The starting design was a 121-residue nanobody that found no well-defined position on its target, a general stress protein from Pontibacillus. All structures and binding outcomes described here were computed rather than measured.

Target sequence: MAVTLLQNYNELKEKLAQHERVMLFKHSLTCPISSGAKEAYENYSSETETPMFMLNIQESREFSNKVAEEFGVKHESPQVLLFNGDKVTWNTSHWHIKEGALAKADQ

Starting nanobody: EVQLVESGGGLVQPGGSLRLSCAASGSISSINLKAWYRQAPGKGRELVAGIESNDSTSYADSVKGRFTISRDNAKNTLYLQMNSLRPEDTAVYYCAFFQDVPELYDQLGYWGQGTLVTVSS

Computed backbone of the complex, before any changes:
């Protein structure tokens, strides 16, 4: 499935209401670490039925910060969060965002 | 501000070894992500190895088992030990330091000017 860019926190809430399981990727537009993570995230999206979303941190600072506040997960850049219902049950960051790690967490 | 200077590059035969060093100066106490990147001729820049302040490491698949990233905090120096070198390892190697700054931006990145590694018979 293609990765869908979300523009704001309300869009995320809608997706969490529509799906039992969701991944969200916080992408940095300016960081080479995040470029590699984005490639891994996009590659994995073709191998799962889990809806996969992203935000661009520099374009959606308020959205990115609100995710950290509302779900009690320390902001990292880049970062992937796995939601089951309205709770984050797993997250990883930086160079740990790899296809194998995403697949393992998505089980 | 942080200034990074790489050294240790050069010409080496396939199967050989090199150790790259990255000397850092300036205000490095808040740096929590340190890495080596490389850029081969006509190609994009790619991660080679990274190390976090908690000593968690990551390696590109193409270098696992052959390269080792390490650091010496007393000397403010990052190292890359490169063993079993291959012609495809030929590239300019760059040292990079990153700092998460949640209250300003997601990260500040500092880069060296690079050191050339050539692997050729």
């Amino acid at each position: 499935m293609a990765v869908t860019l979300l523009q704001n926190y309300n869009e995320l809430k809608e997706k969490l209401a529509q799906h039992e399981r969701v991944m969200l990727f916080k992408h940095s537009l300016t960081c080479p670490i995040s470029s590699g993570a984005k490639e891994a995230y996009e590659n994995y999206s073709s191998e799962t039925e889990t809806p996969m979303f992203m935000l661009n941190i520099q374009e959606s600072r308020e959205f990115s910060n609100k995710v950290a506040e509302e779900f009690g997960v320390k902001h990292e850049s880049p970062q992937v969060l796995l939601f089951n219902g309205d709770k984050v049950t797993w997250n990883t960051s930086h160079w740990h965002i790899k296809e194998g790690a995403l697949a393992k967490a998505d089980q | 501000e942080v200034q990074l200077v790489e050294s240790g590059g050069g010409l080496v035969q396939p199967g050989g070894s090199l150790r790259l060093s990255c000397a850092a100066s300036g205000s490095i106490s808040s740096i929590n992500l340190k890495a080596w990147y490389r850029q081969a001729p006509g190609k994009g820049r790619e991660l080679v190895a990274g190390i976090e302040s908690n000593d968690s490491t990551s390696y590109a698949d193409s270098v696992k088992g052959r390269f080792t990233i390490s650091r010496d905090n007393a000397k403010n120096t990052l190292y890359l030990q490169m063993n079993s070198l291959r012609p495809e390892d030929t590239a300019v190697y760059y040292c990079a330091f990153f700092q998460d700054v949640p209250e300003l931006y997601d990260q500040l990145g500092y880069w060296g000017q690079g050191t050339l590694v050539t692997v050729s018979s």

Residues are numbered sequentially along each chain, not by an antibody scheme.

## Design 1: L33N

Once L33N was introduced into CDR1, the binder was predicted to be neither tighter nor weaker. It lacked a settled pose with either leucine or the polar asparagine, so no contacts could be compared. The starting design was retained.

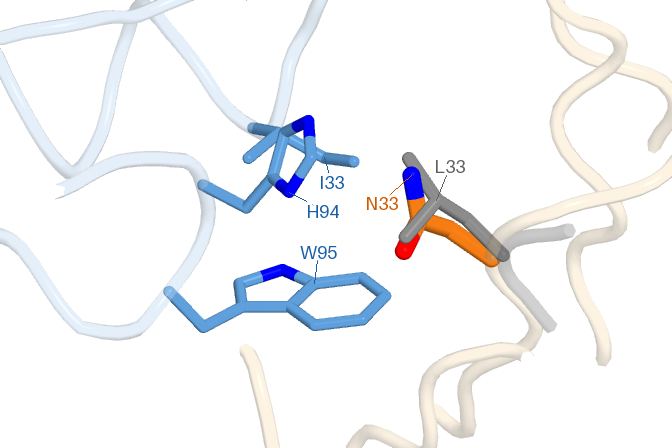
L33N beside target Ile33, His94 and Trp95, with the old side chain in gray, the new one in orange and target residues in blue. Throughout, dashed lines are the polar contacts of just the one model drawn; only those that persist from model to model count as bonds in the text.

## Design 2: Y105M

Following Y105M in CDR3, the complex showed greatly improved predicted binding. The nanobody now took a definite position, with Met105 resting against target Arg61, Ser64, Asn65 and His75 and hydrogen-bonding to His75 through its backbone. Flexible methionine probably fitted a space that could not accommodate the rigid tyrosine ring. This became the best design so far.

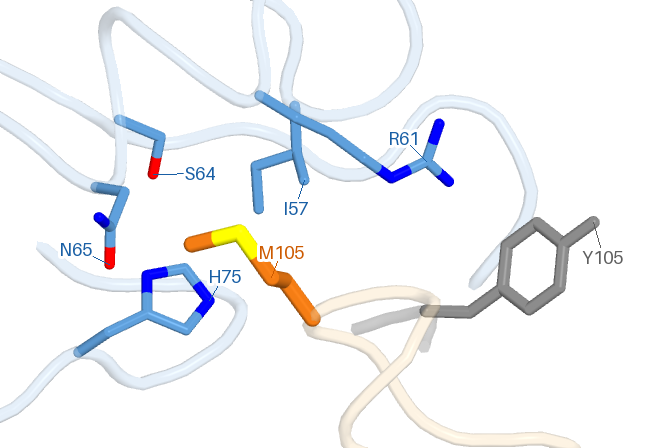
Y105M among target Ile57, Arg61, Ser64, Asn65 and His75.

## Design 3: E52D

Predicted affinity for the E52D variant went down sharply. In CDR2, Glu52 had hydrogen-bonded to target His96, whereas Asp52 only grazed target Trp95. Binder Tyr37 and Phe98 lost their contacts with Trp95, and Ser56 its bond to His96, although binder Ser58 and Tyr59 gained contacts. Aspartate keeps the charge but is one carbon shorter, suggesting that reach mattered. Glu52 was kept.

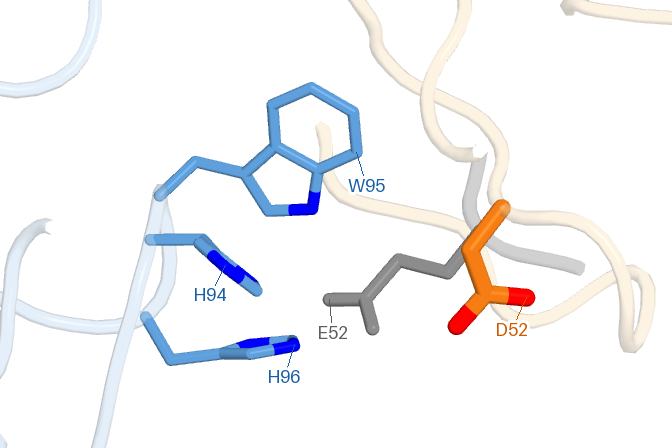
E52D near target His94, Trp95 and His96.

## Design 4: M105H

Engineered into the best design so far, M105H greatly loosened modelled binding. His105 kept the backbone bond to target His75 and added a hydrogen bond to Asn65, but no longer lay against Arg61 or Ser64. Nearby in CDR3, Gln107 lost its bond to the backbone of target Ser77. As with tyrosine, a ring seemed poorly suited to this site, and methionine stayed.

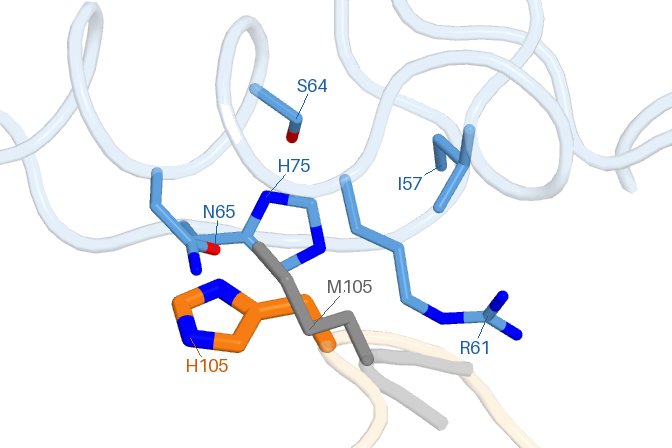
M105H with target Ile57, Arg61, Ser64, Asn65 and His75.

## Design 5: N32I

With N32I, the computed interaction was essentially undisturbed. Neither asparagine nor isoleucine at this CDR1 position made lasting contact with the target, which may explain why the switch in polarity mattered so little. The change was not carried forward.

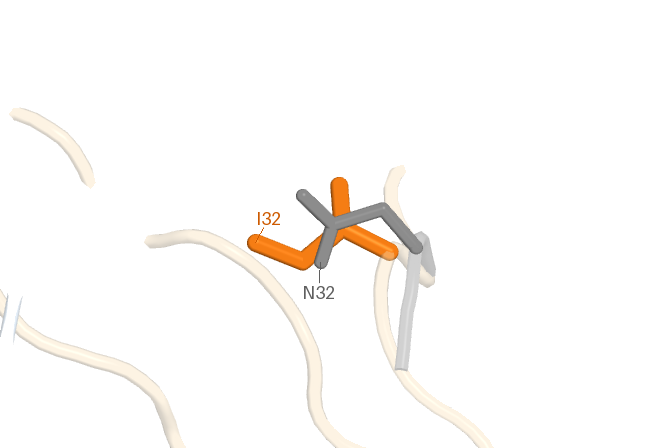
N32I, with no target residue close enough to be drawn.

## Design 6: F98P

Once F98P was introduced into CDR3, the nanobody became a far weaker binder in the prediction. Phe98 had nestled against target Pro32, Ile33 and Trp95; with proline, no reliable pose emerged. Proline removes the aromatic surface and constrains the backbone, and either effect could have contributed. Phe98 was retained.

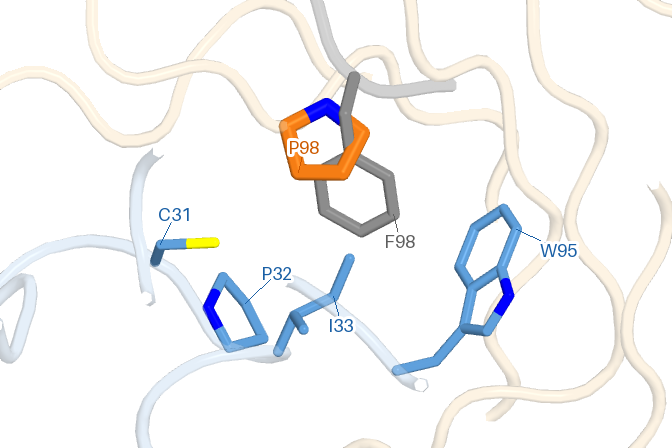
F98P beside target Cys31, Pro32, Ile33 and Trp95.

## Design 7: L33F/Q107N

Following L33F/Q107N, the modelled complex showed impaired binding. Binder Phe33 kept leucine's contacts with target His94 and Trp95 and also reached target Ile33, while Asn107 preserved glutamine's bond to the target Ser77 backbone. However, binder Tyr37 and Phe98 lost their hold on Trp95, and Ser56 its bond to target His96, even as binder Ser58 met Trp95.

The bulkier ring may have shifted the interface, but the two changes could not be judged separately. Neither was kept.

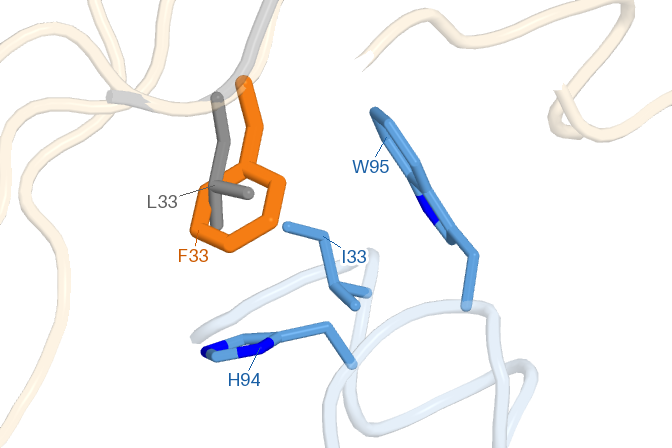
L33F near target Ile33, His94 and Trp95.

## Design 8: S56L/D106Y

Predicted affinity for the S56L/D106Y variant fell steeply. In CDR3, Asp106 had hydrogen-bonded to target Ser28, Gln58 and Ser77, whereas Tyr106 merely brushed target Arg61. In CDR2, Leu56 touched target His96 but could not reproduce serine's hydrogen bond. Binder Met105 also lost its backbone bond, and binder Asp100 came near the like-charged target Glu76.

Loss of the polar network was a plausible cause, though either change could have contributed. Both were discarded.

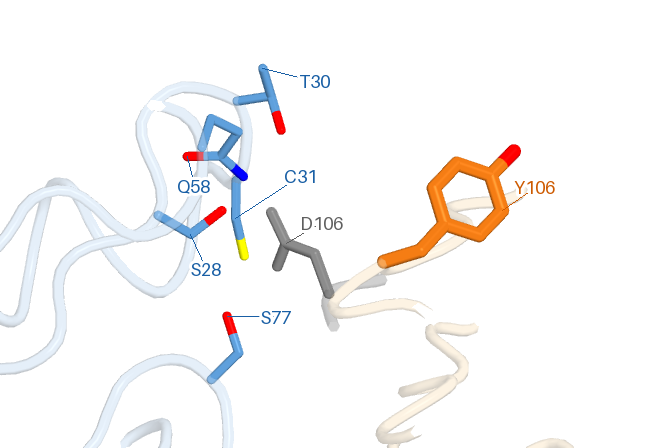
D106Y among target Ser28, Thr30, Cys31, Gln58 and Ser77.

## Design 9: L33I/Y59F

Built into the best design so far, L33I/Y59F loosened predicted binding by a large margin. The binder's new isoleucine added target Ile33 to leucine's partners, His94 and Trp95. In CDR2, Phe59 lost tyrosine's faint contact with target Lys98.

As in design 7, binder Ser58 gained contact with Trp95 while Tyr37 and Phe98 lost theirs. The recurrence hinted that reshaping position 33 disturbed the fit around Trp95, although neither design isolated that change. The pair was dropped.

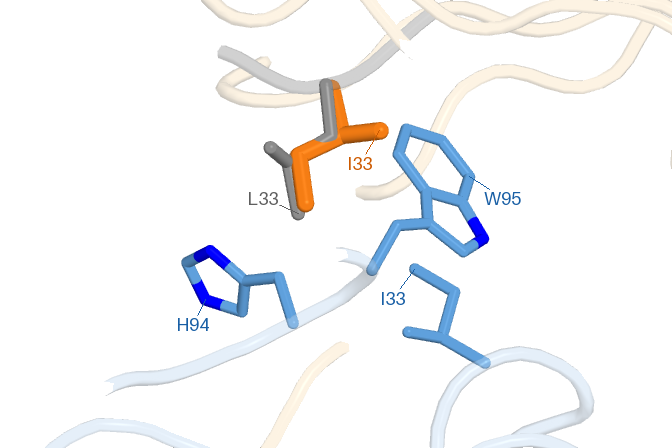
L33I beside target Ile33, His94 and Trp95.

## Design 10: I51V/D106I

Due to I51V/D106I, the predicted interaction was severely undermined, and the nanobody lost its defined position. Ile51 in CDR2 had only skimmed target Trp95, while Asp106 had bonded to target Ser28, Gln58 and Ser77. An isoleucine side chain cannot form hydrogen bonds, making D106I the likelier cause, though it was not tested alone. Neither change was retained.

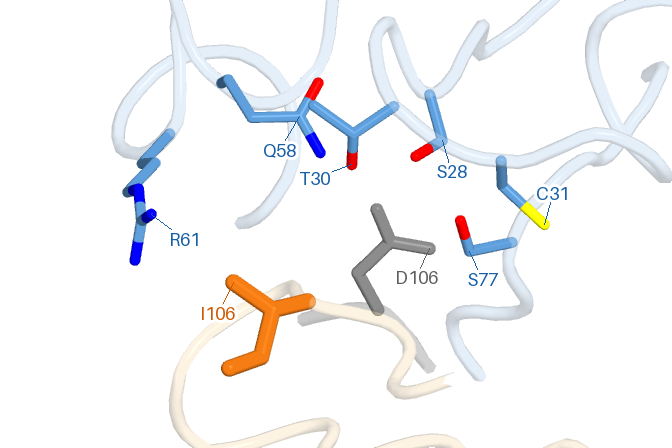
D106I with target Ser28, Thr30, Cys31, Gln58, Arg61 and Ser77.

## Design 11: L104Q/M105L

Once L104Q/M105L was introduced into CDR3, the nanobody was expected to bind about as tightly as before. Gln104 kept the backbone bond to target Arg61 and added a side-chain bond to it. Leu105 preserved methionine's contacts except that with target Ser64. Another aliphatic side chain thus seemed acceptable at 105, although the new bond may have offset a loss. Leu104 and Met105 stayed.

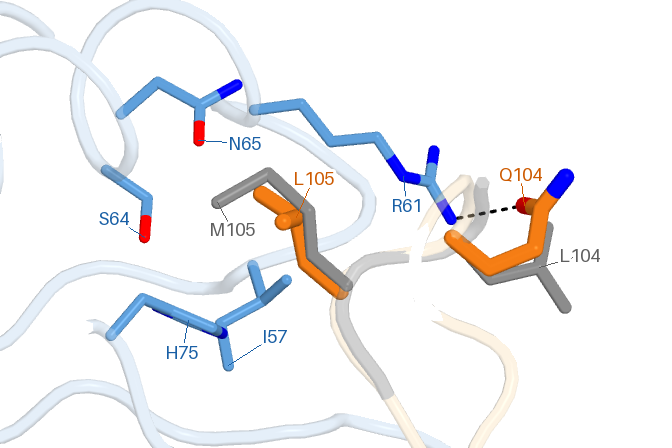
L104Q/M105L near target Ile57, Arg61, Ser64, Asn65 and His75.

## Design 12: L33I/F98V

Following L33I/F98V, the complex showed greatly impaired predicted binding and had no dependable arrangement. Binder Leu33 and Phe98 had both leaned on target Trp95, so two of its partners changed together. Valine was probably too short to span target Pro32, Ile33 and Trp95 as phenylalanine had, but L33I may have shared the blame. Both changes were rejected.

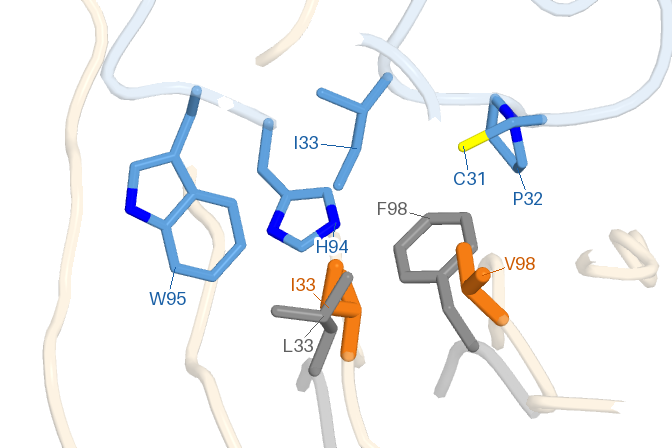
L33I/F98V among target Cys31, Pro32, Ile33, His94 and Trp95.

## Design 13: D100K/L108T

Predicted affinity for the D100K/L108T variant went up. Neither original CDR3 residue had steadily touched the target, nor did Thr108, and Lys100 sat near target Lys74, a normally unfavorable pairing of like charges. These local contacts did not explain the gain.

Elsewhere, binder Tyr59 gained a backbone bond to target Lys98 and binder Gln107 settled against target Cys31, so the benefit may have been indirect. Both changes joined Y105M in the best design so far.

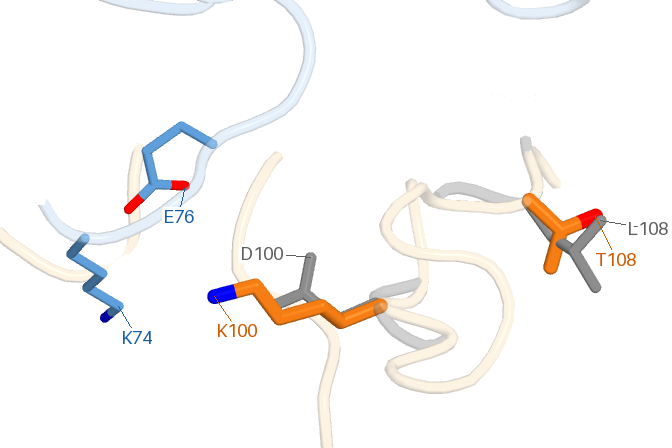
D100K/L108T with target Lys74 and Glu76.

## Design 14: G109H

Engineered into the best design so far, G109H tightened modelled binding. Gly109 in CDR3 had made no persistent contact, whereas His109 lay against target Pro32. Aromatic rings often stack well on proline, and this added surface probably accounted for the improvement. The change was carried forward.

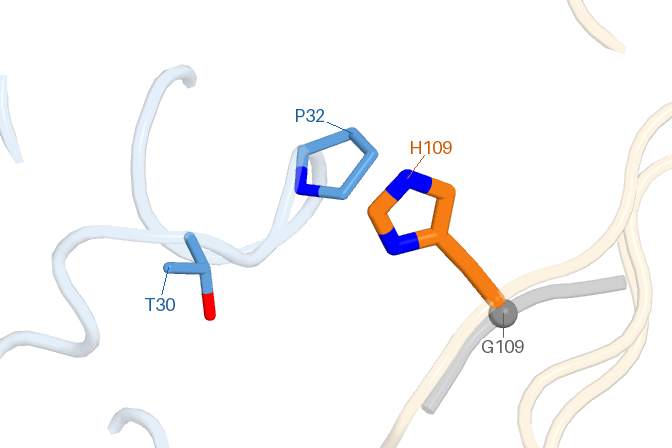
G109H beside target Thr30 and Pro32.

## Design 15: F98G

Due to F98G, the computed interaction was badly undermined. Binder Phe98 had by now covered target Cys31 as well as Pro32, Ile33 and Trp95, and without its side chain the nanobody had no clear placement. Proline, valine and glycine differ widely in backbone preference, so their shared result pointed to the missing ring. Phe98 was kept.

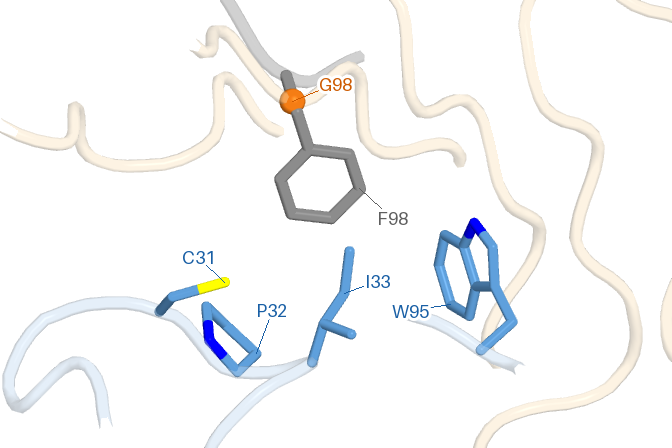
F98G near target Cys31, Pro32, Ile33 and Trp95.

## Design 16: A35V

Once A35V was introduced into CDR1, the binder was predicted to be far weaker. The methyl group of Ala35 had sat against target Trp95, and with valine no stable pose was found. The branched side chain probably crowded the space occupied by the tryptophan. Alanine was retained.

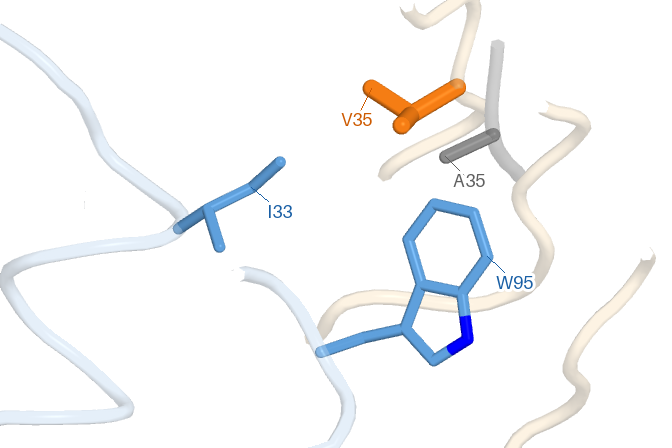
A35V beside target Ile33 and Trp95.

## What the predictions favored

The best design overall was design 14, which carried D100K/Y105M/L108T/G109H. It had a well-defined modelled interface and far better predicted binding than the start.

Final nanobody: EVQLVESGGGLVQPGGSLRLSCAASGSISSINLKAWYRQAPGKGRELVAGIESNDSTSYADSVKGRFTISRDNAKNTLYLQMNSLRPEDTAVYYCAFFQKVPELMDQTHYWGQGTLVTVSS

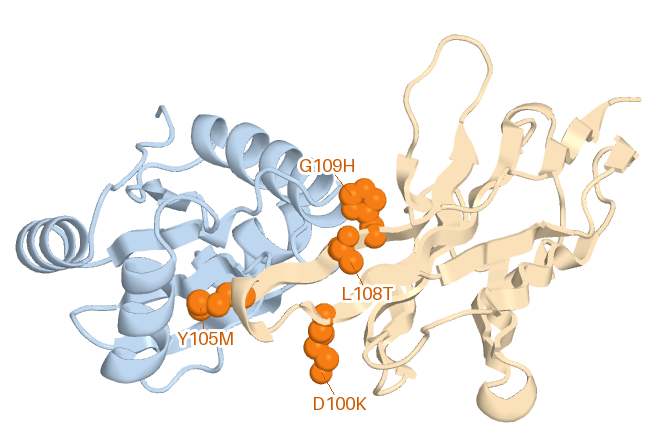
The final complex, with the target in pale blue, the binder in pale orange and side chains that differ from the start as orange spheres.

The predictions favored a close fit around target Trp95. Binder Leu33, Ala35, Leu47, Ser58 and Phe98 surrounded it, and framework Tyr37 supplied a hydrogen bond. The preferred side chains were small at 35, large and aromatic at 98 and, less certainly, leucine at 33. Beside this site, target Pro32 was met by the rings of binder Phe98, His109 and Trp111.

Polar parts of the target favored hydrogen-bonding partners of suitable length. Binder position 52 preferred glutamate, which bonded to target His94 in the final model, while binder Ser56 bonded to His96. In CDR3, Asp106 engaged target Ser28, Gln58 and Ser77, and Gln107 bonded to the Ser77 backbone. The site between target Arg61, Asn65 and His75 favored a nonaromatic, hydrophobic residue at binder position 105, methionine or perhaps leucine.

The predictions argued against rings at binder position 105, extra bulk at 35, a shorter acid at 52 and loss of the ring at 98. On the evidence of paired changes, they also disfavored replacing Asp106 with a bulky, uncharged residue.